# Side-chain substitutions in a minibinder for a ProQ/FinO domain protein

The starting design is a helical minibinder of 91 residues, set against a mostly helical surface of its target, a ProQ/FinO domain-containing protein. All structures and outcomes here are computed predictions, and real binding may differ.

Target sequence: MSQPTPLEPYVDTVRKQKEKDLINVTKKTRKHIPAYVFQAHANLLDRFPDTSNFLTPAFVYQTLREITKAIEAQLCADETAPIDIFGLGKFVLLRKKAYRSEDKTKEQLYLKFRHSQVFLYKLRRHHGTATPAELKTLEKSDNYMKELQAKREKFLRERELRRKGELDELDPSNYLSQFSGILELN

Starting design: MEETVEERAERLRRGGFMPIFAEALKKALEGLLTEKERRYFEEVADELLDKVAEEMAKTEDDDVIERLEELFIDNLFDVLEDIAELRRRRQ

Predicted starting complex, target first:
Amino acid sequence: MSQPTPLEPYVDTVRKQKEKDLINVTKKTRKHIPAYVFQAHANLLDRFPDTSNFLTPAFVYQTLREITKAIEAQLCADETAPIDIFGLGKFVLLRKKAYRSEDKTKEQLYLKFRHSQVFLYKLRRHHGTATPAELKTLEKSDNYMKELQAKREKFLRERELRRKGELDELDPSNYLSQFSGILELN
Amino acid sequence: MEETVEERAERLRRGGFMPIFAEALKKALEGLLTEKERRYFEEVADELLDKVAEEMAKTEDDDVIERLEELFIDNLFDVLEDIAELRRRRQ
């Protein structure tokens, strides 16, 4: 019987090497990593402190790179479907007459970014230019988020009370059986 | 062209931001999780995606959609917290 100690030696060795590889990639490109990647990592640690051993700035950077690749692949596969970038806006491909084409009947694809209005309102609120209607919109959004977070906090507390035996099994049904309550807000 | 609720849910499960983010996390986690941990994360993530996409498909309110996406993302990290807690208990 294997010990119920930390990860098996072989698996732990592979994990440590993968982490070193991710750190080395970050070192090679360190001065090109945007400050917001480090801020995002700090935000993650604030909210999910137990994950610090495997969620590093390099992990955040690699996740961002994979998201970028996925957005490209999806736009290549379907030019008609806008791609929502969580909280920022949408990339949209527009097919119209080619700029500077000698053949005026030719079409070209153009990329447009349509910002989120809520994101703009948050910026206007911060800089003091939001209208009363925009502030009311943000208030509704904040209140909905508070309701979701209250239900999530209840879910996490109930799961923590049951975690001891259930986590030893890592059984998806244990997590999922409680999650449905969060979505039943209406 | 107006989507049905069912067509919208399928689009959100297959091509919206949530599956893109989940897949990016799966790739970034390669080699960082044991096989049992990986299966747990991926199975929960797939079911969370289904459940949240169904809820998102019921509305056209972009704010509600954004908040549901945020809930999905937060729960992916909550699943990783489960894994981290189990690792801590084994020490």
């Amino acid at each position: 019987m294997s010990q119920p100690t930390p990860l098996e030696p072989y698996v732990d060795t592979v994990r440590k090497q993968k982490e070193k590889d991710l750190i080395n990639v970050t070192k090679k490109t360190r001065k090109h990593i945007p400050a917001y990647v480090f801020q995002a990592h700090a935000n993650l640690l604030d909210r999910f402190p137990d994950t610090s051993n495997f969620l590093t700035p390099a992990f955040v950077y690699q996740t961002l790179r994979e998201i970028t690749k996925a957005i490209e692949a999806q736009l290549c596969a379907d030019e008609t479907a806008p791609i929502d970038i969580f909280g920022l806006g949408k990339f949209v491909l527009l097919r119209k007459k080619a700029y500077r084409s000698e053949d005026k009947t030719k079409e070209q694809l153009y990329l447009k970014f349509r910002h989120s209005q809520v994101f703009l309102y948050k910026l206007r609120r911060h800089h003091g230019t939001a209208t009363p209607a925009e502030l009311k919109t943000l208030e509704k959004s904040d209140n909905y988020m508070k309701e979701l977070q209250a239900k999530r906090e209840k879910f996490l507390r109930e799961r923590e009370l049951r975690r001891k035996g259930e986590l030893d099994e890592l059984d998806p049904s244990n997590y999922l059986s409680q999650f449905s309550g969060i979505l039943e807000l209406n | 062209m107006e989507e049905t609720v069912e067509e919208r849910a399928e689009r959100l499960r297959r091509g919206g931001f949530m599956p893109i983010f989940a897949e990016a996390l799966k790739k970034a986690l390669e080699g960082l999780l044991t096989e049992k941990e990986r299966r747990y994360f991926e199975e929960v993530a797939d079911e969370l995606l289904d459940k949240v996409a169904e809820e998102m498909a019921k509305t056209e309110d972009d704010d509600v959609i954004e908040r549901l996406e945020e809930l999905f993302i937060d729960n992916l990290f909550d699943v990783l917290e489960d894994i981290a807690e189990l690792r801590r208990r084994r020490q």

The binder's helix 2 lies along target F59, T63 and I67, while helix 3 covers target P172, Y175 and F179. The long helix 4 runs from target S141 past F86 and F48, and forms salt bridges with target arginines including R47 and R152. Each variant is made from the baseline, the best design so far.

## A28→K and E47→I

This variant brings no predicted gain or loss. Binder K28 keeps alanine's contacts with target F59, Q62 and T63 and also reaches E66. On helix 3, isoleucine rests against target L176 just as glutamate does. Both positions keep much the same partners, which may explain the tie, and the baseline stays.

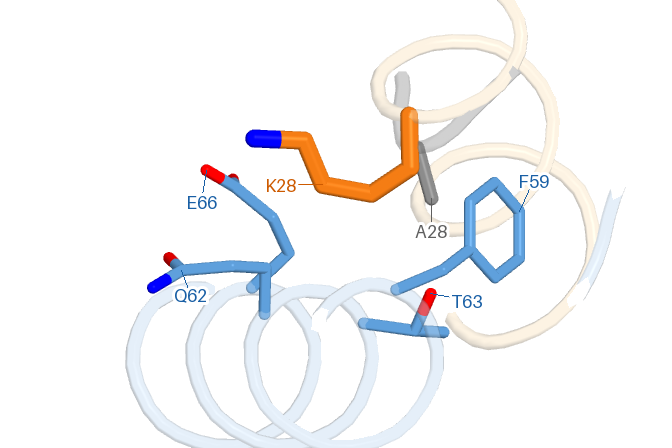
A28→K beside target F59, Q62, T63 and E66, with the old side chain gray, the new one orange and the target's residues blue. The close-ups each come from a single predicted structure, whose polar contacts are dashed; the text counts only contacts that most of the models share.

## A24→K and E70→Y

The modelled complex is less tight than the baseline's. Lysine at binder position 24 trades target I67 for T63, and binder I20 and F21 lose I67 as well. Tyrosine at position 70 keeps target F86 but gives up M145. Either loss of hydrophobic contact could be responsible, and neither substitution is kept.

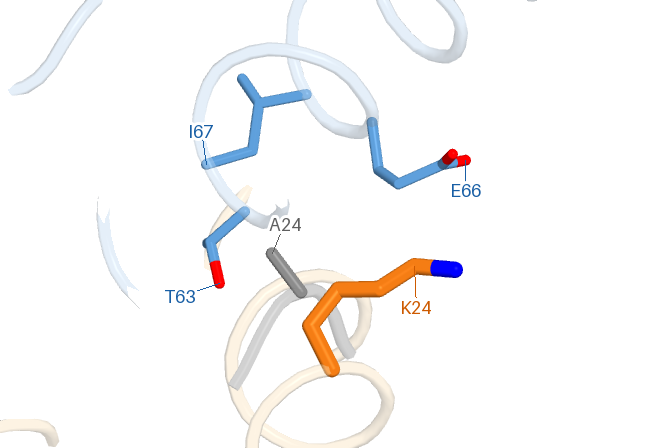
A24→K with target T63, E66 and I67.

## Y40→K and V44→E

Predicted binding after these substitutions is about the same. Binder Y40 and V44 together cover target L170, D171, P172 and Y175. Their charged replacements leave that patch, with K40 near the like charge of target R162 and E44 lacking a steady partner. New contacts appear elsewhere, but they do not clearly explain why the loss costs so little. The baseline is unchanged.

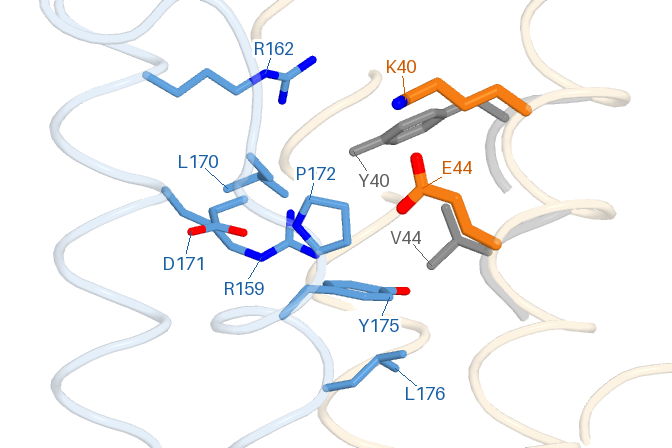
Y40→K and V44→E with target R162, L170, D171, P172 and Y175.

## L29→V and L86→M

This variant is one to drop, as it is predicted to bind worse. Binder L29 touches target F54 and F59, whereas the shorter valine reaches only F59. Methionine at binder position 86 holds on to target L170 but loses L167. Both substitutions remain hydrophobic, so reach and shape probably matter at one or both sites.

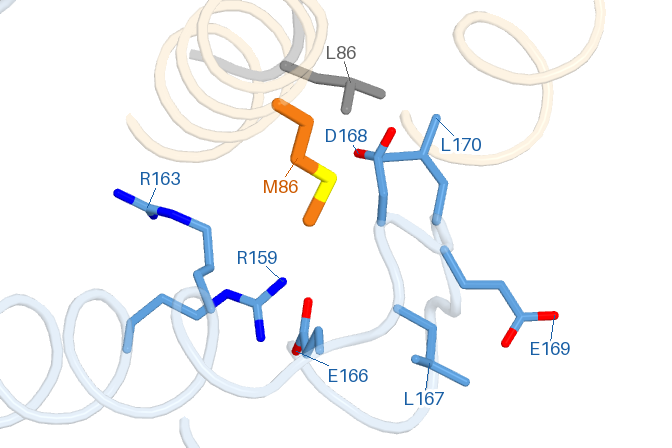
L86→M among target R163, L167, E169 and L170.

## I73→V and F77→M

The complex is expected to hold less tightly than the baseline's, so the pair is discarded. Binder V73 still meets target F86. Binder F77 sits against target L44, F48 and L55, and methionine loses L44. A flexible chain may fill this hydrophobic site less well than a broad ring, though trimming position 73 could also contribute.

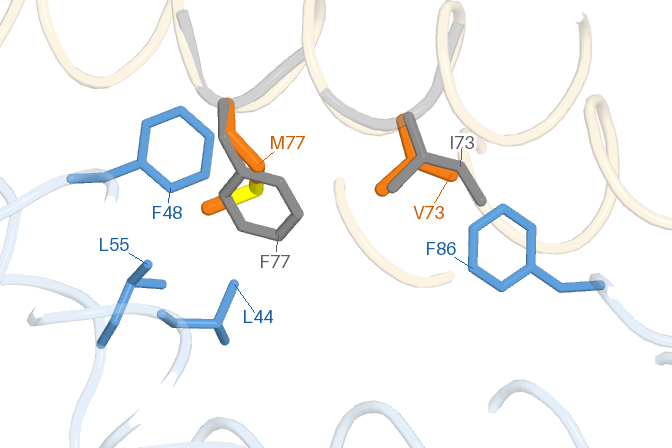
F77→M and I73→V with target L44, F48, L55 and F86.

## D78→F

Computed binding after D78→F is essentially unchanged. The binder gives up a salt bridge to target R152, and the new ring lies against target F48, F155, L156 and R159, with a backbone hydrogen bond to R159. The added packing may roughly repay the lost charge pair. The baseline keeps D78.

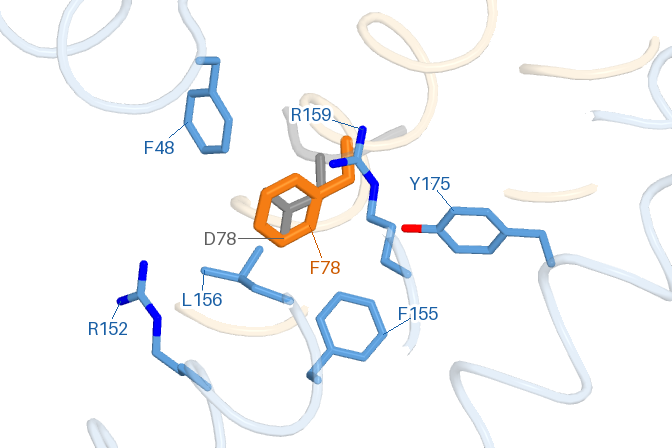
D78→F with target F48, R152, F155, L156 and R159.

## A28→Q and D63→F

This variant is a keeper, predicted to bind the target better. Binder Q28 touches the same target residues as alanine. The bigger change is on helix 4, where binder D63 contacts only target S141. Phenylalanine spreads across target Q117, V118, Y121, T137 and L138, while its backbone hydrogen-bonds to S141. Nearby, binder E66 gains a hydrogen bond to target S116.

Covering this partly hydrophobic patch is a plausible source of the gain, but neither substitution is tested alone. Both enter the baseline.

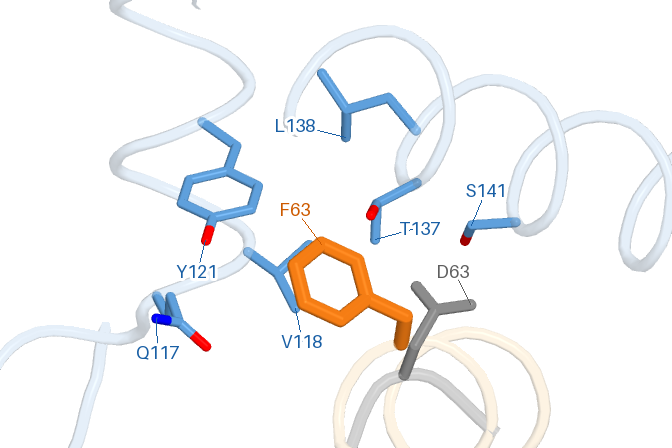
D63→F with target Q117, V118, Y121, T137, L138 and S141.

## L48→I

The modelled complex is tighter than that of the new baseline, and I48 is carried forward. On helix 3, leucine touches target Y175, L176 and F179, while isoleucine touches only F179. Farther away, binder D82 picks up target Y175, and binder E85 and R89 engage target R163. Isoleucine branches closer to the backbone and may shift how the helices settle, but the local contacts do not explain the improvement.

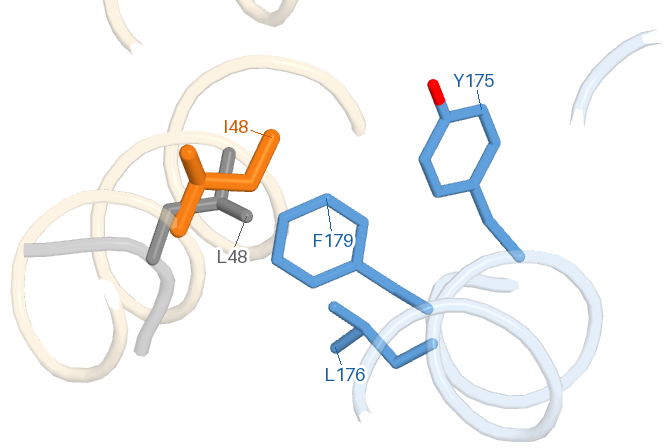
L48→I with target Y175, L176 and F179.

## G31→Y and E70→V

Binding after this pair is predicted to be weaker, and the baseline stands. Binder G31, in a loop, only grazes target R15 and K18, and tyrosine finds no lasting contact there. In the current baseline, binder E70 forms a salt bridge with target K122 and touches F86 and M145. Valine retains only F86. It shares the loss of M145 with the earlier E70→Y, though replacing a flexible loop glycine may carry its own cost.

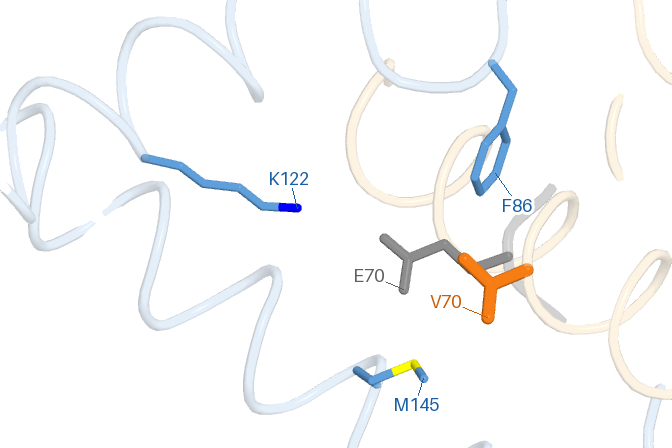
E70→V with target F86, K122 and M145.

## V64→A and L86→Y

This variant is dropped, with worse computed binding. Binder A64 still touches target Y144, but its neighbour F63 loses the backbone hydrogen bond to target S141. Binder L86 lies against target R163, E169 and L170, and tyrosine keeps only L170, much like the earlier methionine. Either end of helix 4 could account for the decline.

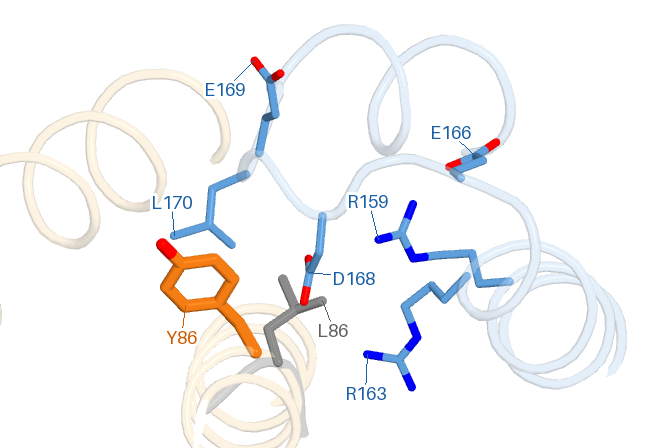
L86→Y with target R163, E169 and L170.

## R88→K

The R88→K complex is predicted to be about as tight as the baseline's. Both side chains form a salt bridge with target D50, suggesting that either positive group serves here. The baseline retains arginine.

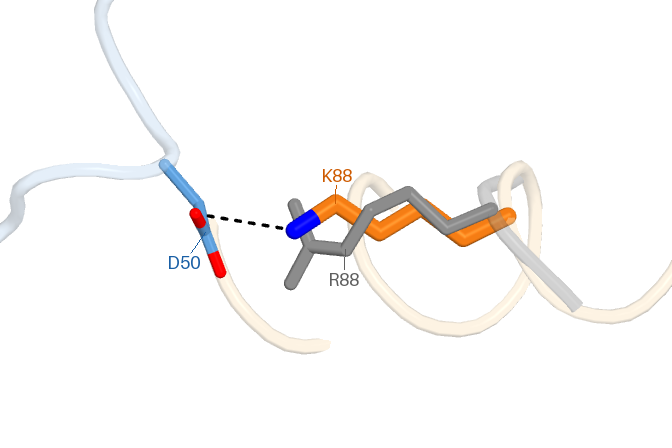
R88→K beside target D50.

## V64→Y

Modelled binding after V64→Y is weaker, so valine stays. Tyrosine touches target Y144 as valine does, but binder F63 loses target Q117, L138 and its hydrogen bond to S141. That bond also disappears in the variant carrying the smaller alanine. Valine may be the size that lets the neighbouring ring seat well.

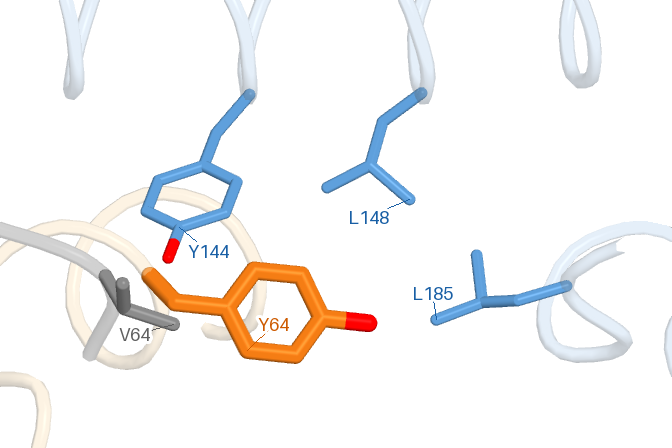
V64→Y with target Y144, L148 and L185.

## Q28→Y

The Q28→Y variant is another to drop, expected to bind worse. Tyrosine leaves target T63, reaches K18, L55 and A58, and hydrogen-bonds to T56. Meanwhile, binder L29 loses target F54 and F59, and binder F21 loses target I67. The bulky ring appears to win its contacts at the expense of helix 2's existing hydrophobic packing, which alanine, lysine and glutamine largely preserve.

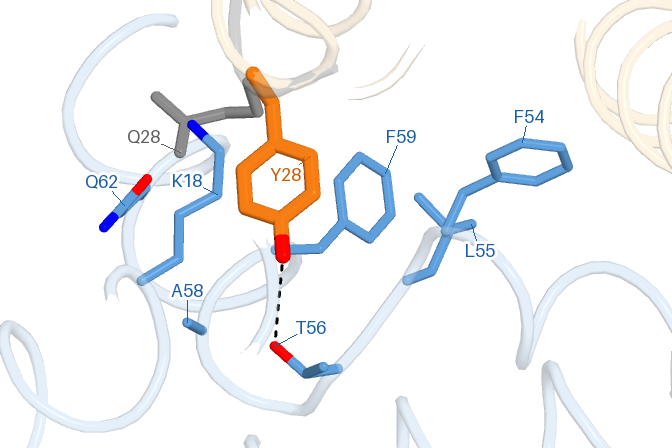
Q28→Y with target K18, L55, T56, A58, F59 and Q62.

## L80→G

The computed complex is less tight than the baseline's, and leucine is retained. Binder L80 rests on target F54, whereas glycine only brushes T51. Removing the side chain probably costs hydrophobic packing, and glycine's flexibility may also destabilize helix 4.

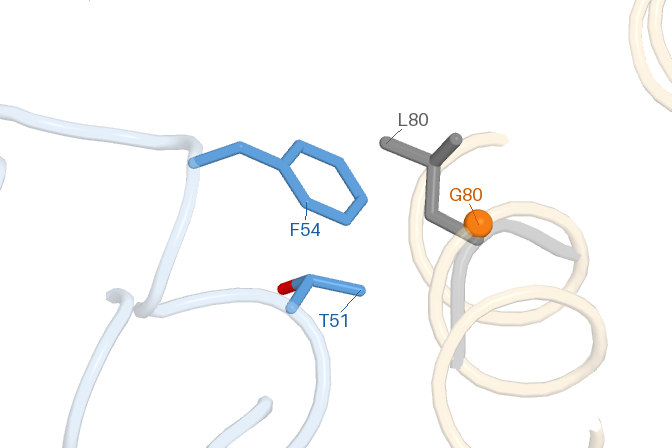
L80→G with target T51 and F54.

## L68→N and F77→E

Predicted binding after these substitutions is far weaker, and both are rejected. Binder L68 lies against target Y144 and L148, while asparagine makes only glancing contact. Glutamate at binder position 77 gains a salt bridge to target R47 but loses L44 and L55. Both substitutions put polar groups at hydrophobic sites, a likely penalty that the new charge pair does not offset.

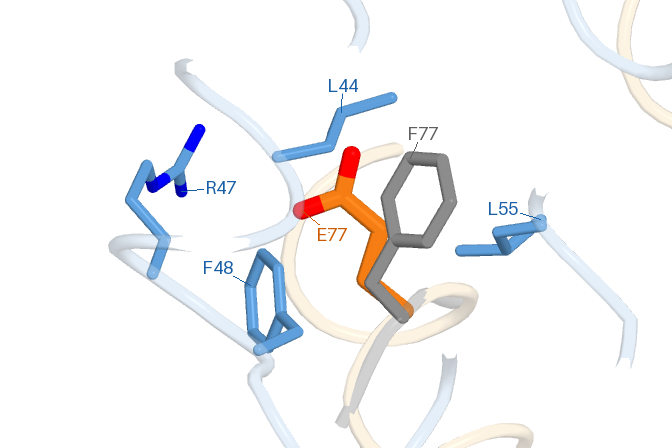
F77→E with target L44, R47, F48 and L55.

## Q91→L

The Q91→L variant shows neither gain nor loss in predicted binding. This is the binder's C-terminal residue, and neither side chain holds a steady contact with the target. Leucine seems to have nothing to bury itself against, and the baseline keeps glutamine.

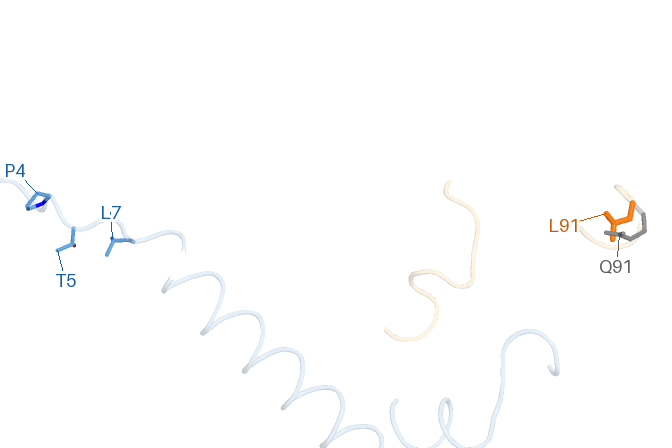
Q91→L with target P4, T5 and L7.

## L29→R

The modelled complex is far less tight than the baseline's, so L29 stays. Arginine still touches target F54 and F59 and even hydrogen-bonds to the backbone of F54. The likely problem is the cost of drawing a charge out of water into a hydrophobic site with no acidic partner. Together with the earlier valine variant, this suggests that the position needs both nonpolar character and leucine's reach.

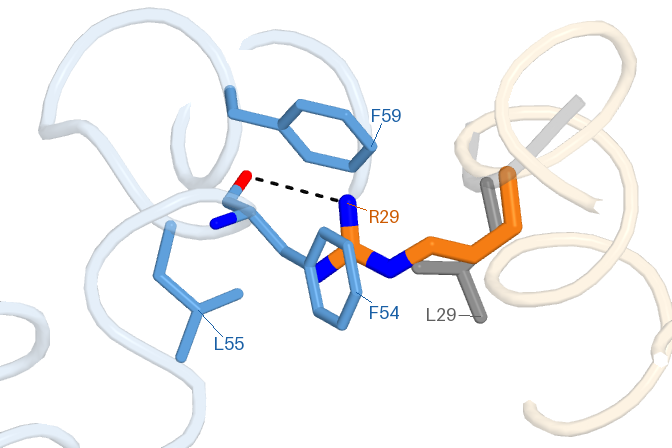
L29→R with target F54, L55 and F59.

## V52→I

Binding after V52→I is expected to be about the same. Both side chains only skim target L183 from helix 3, so the extra carbon appears to add little. The baseline keeps valine.

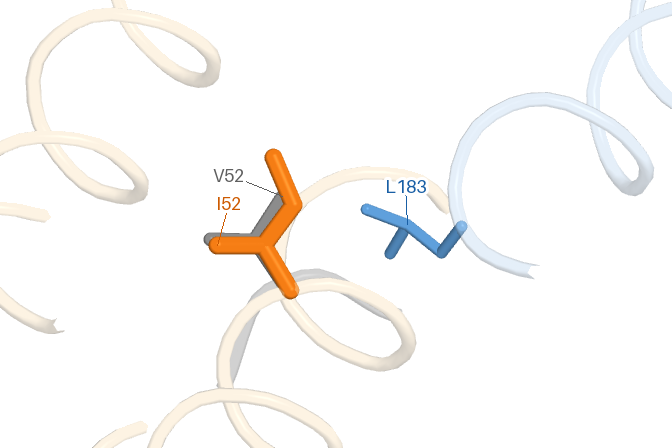
V52→I beside target L183.

## The final design: A28→Q, L48→I and D63→F

The best design carries these three substitutions and is predicted to bind far better than the start, with a confidently modelled interface.

Final design: MEETVEERAERLRRGGFMPIFAEALKKQLEGLLTEKERRYFEEVADEILDKVAEEMAKTEDDFVIERLEELFIDNLFDVLEDIAELRRRRQ

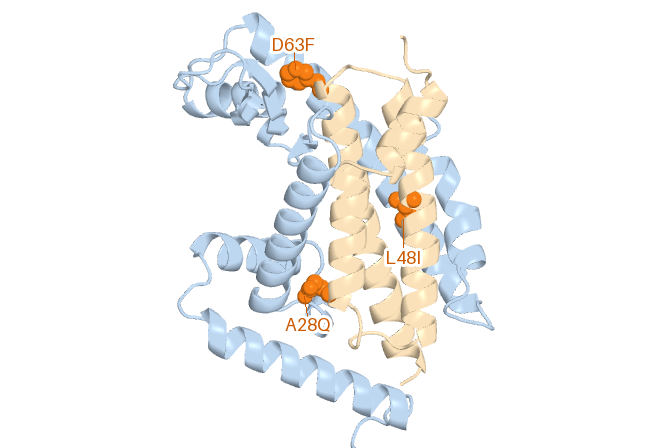
The whole final complex, with the target pale blue, the binder pale orange and the substituted side chains Q28, I48 and F63 as orange spheres.

## What this target wants from a binder

The predictions favor well-fitted hydrophobic side chains at the main contacts. The clearest cases are binder L29 against target F54 and F59, and binder L80 against F54. Paired substitutions also point to binder F77 against target L44, F48 and L55, binder L68 against target Y144 and L148, and binder F63 on the patch around target V118 and Y121.

Around those sites, the predictions prefer isoleucine to leucine at binder position 48, valine at 64, and glutamine to tyrosine at 28. Keeping binder E70 near target K122 and M145, and binder L86 near target L170, also looks favorable, although neither is tested alone. There is more freedom at binder positions 40, 44, 52, 78 and 91, and either arginine or lysine suits position 88.

The changes to avoid, on these predictions, are charged or polar groups at the main hydrophobic sites, glycine in place of a helix's packing residue, and large rings that add contacts of their own while displacing their neighbours.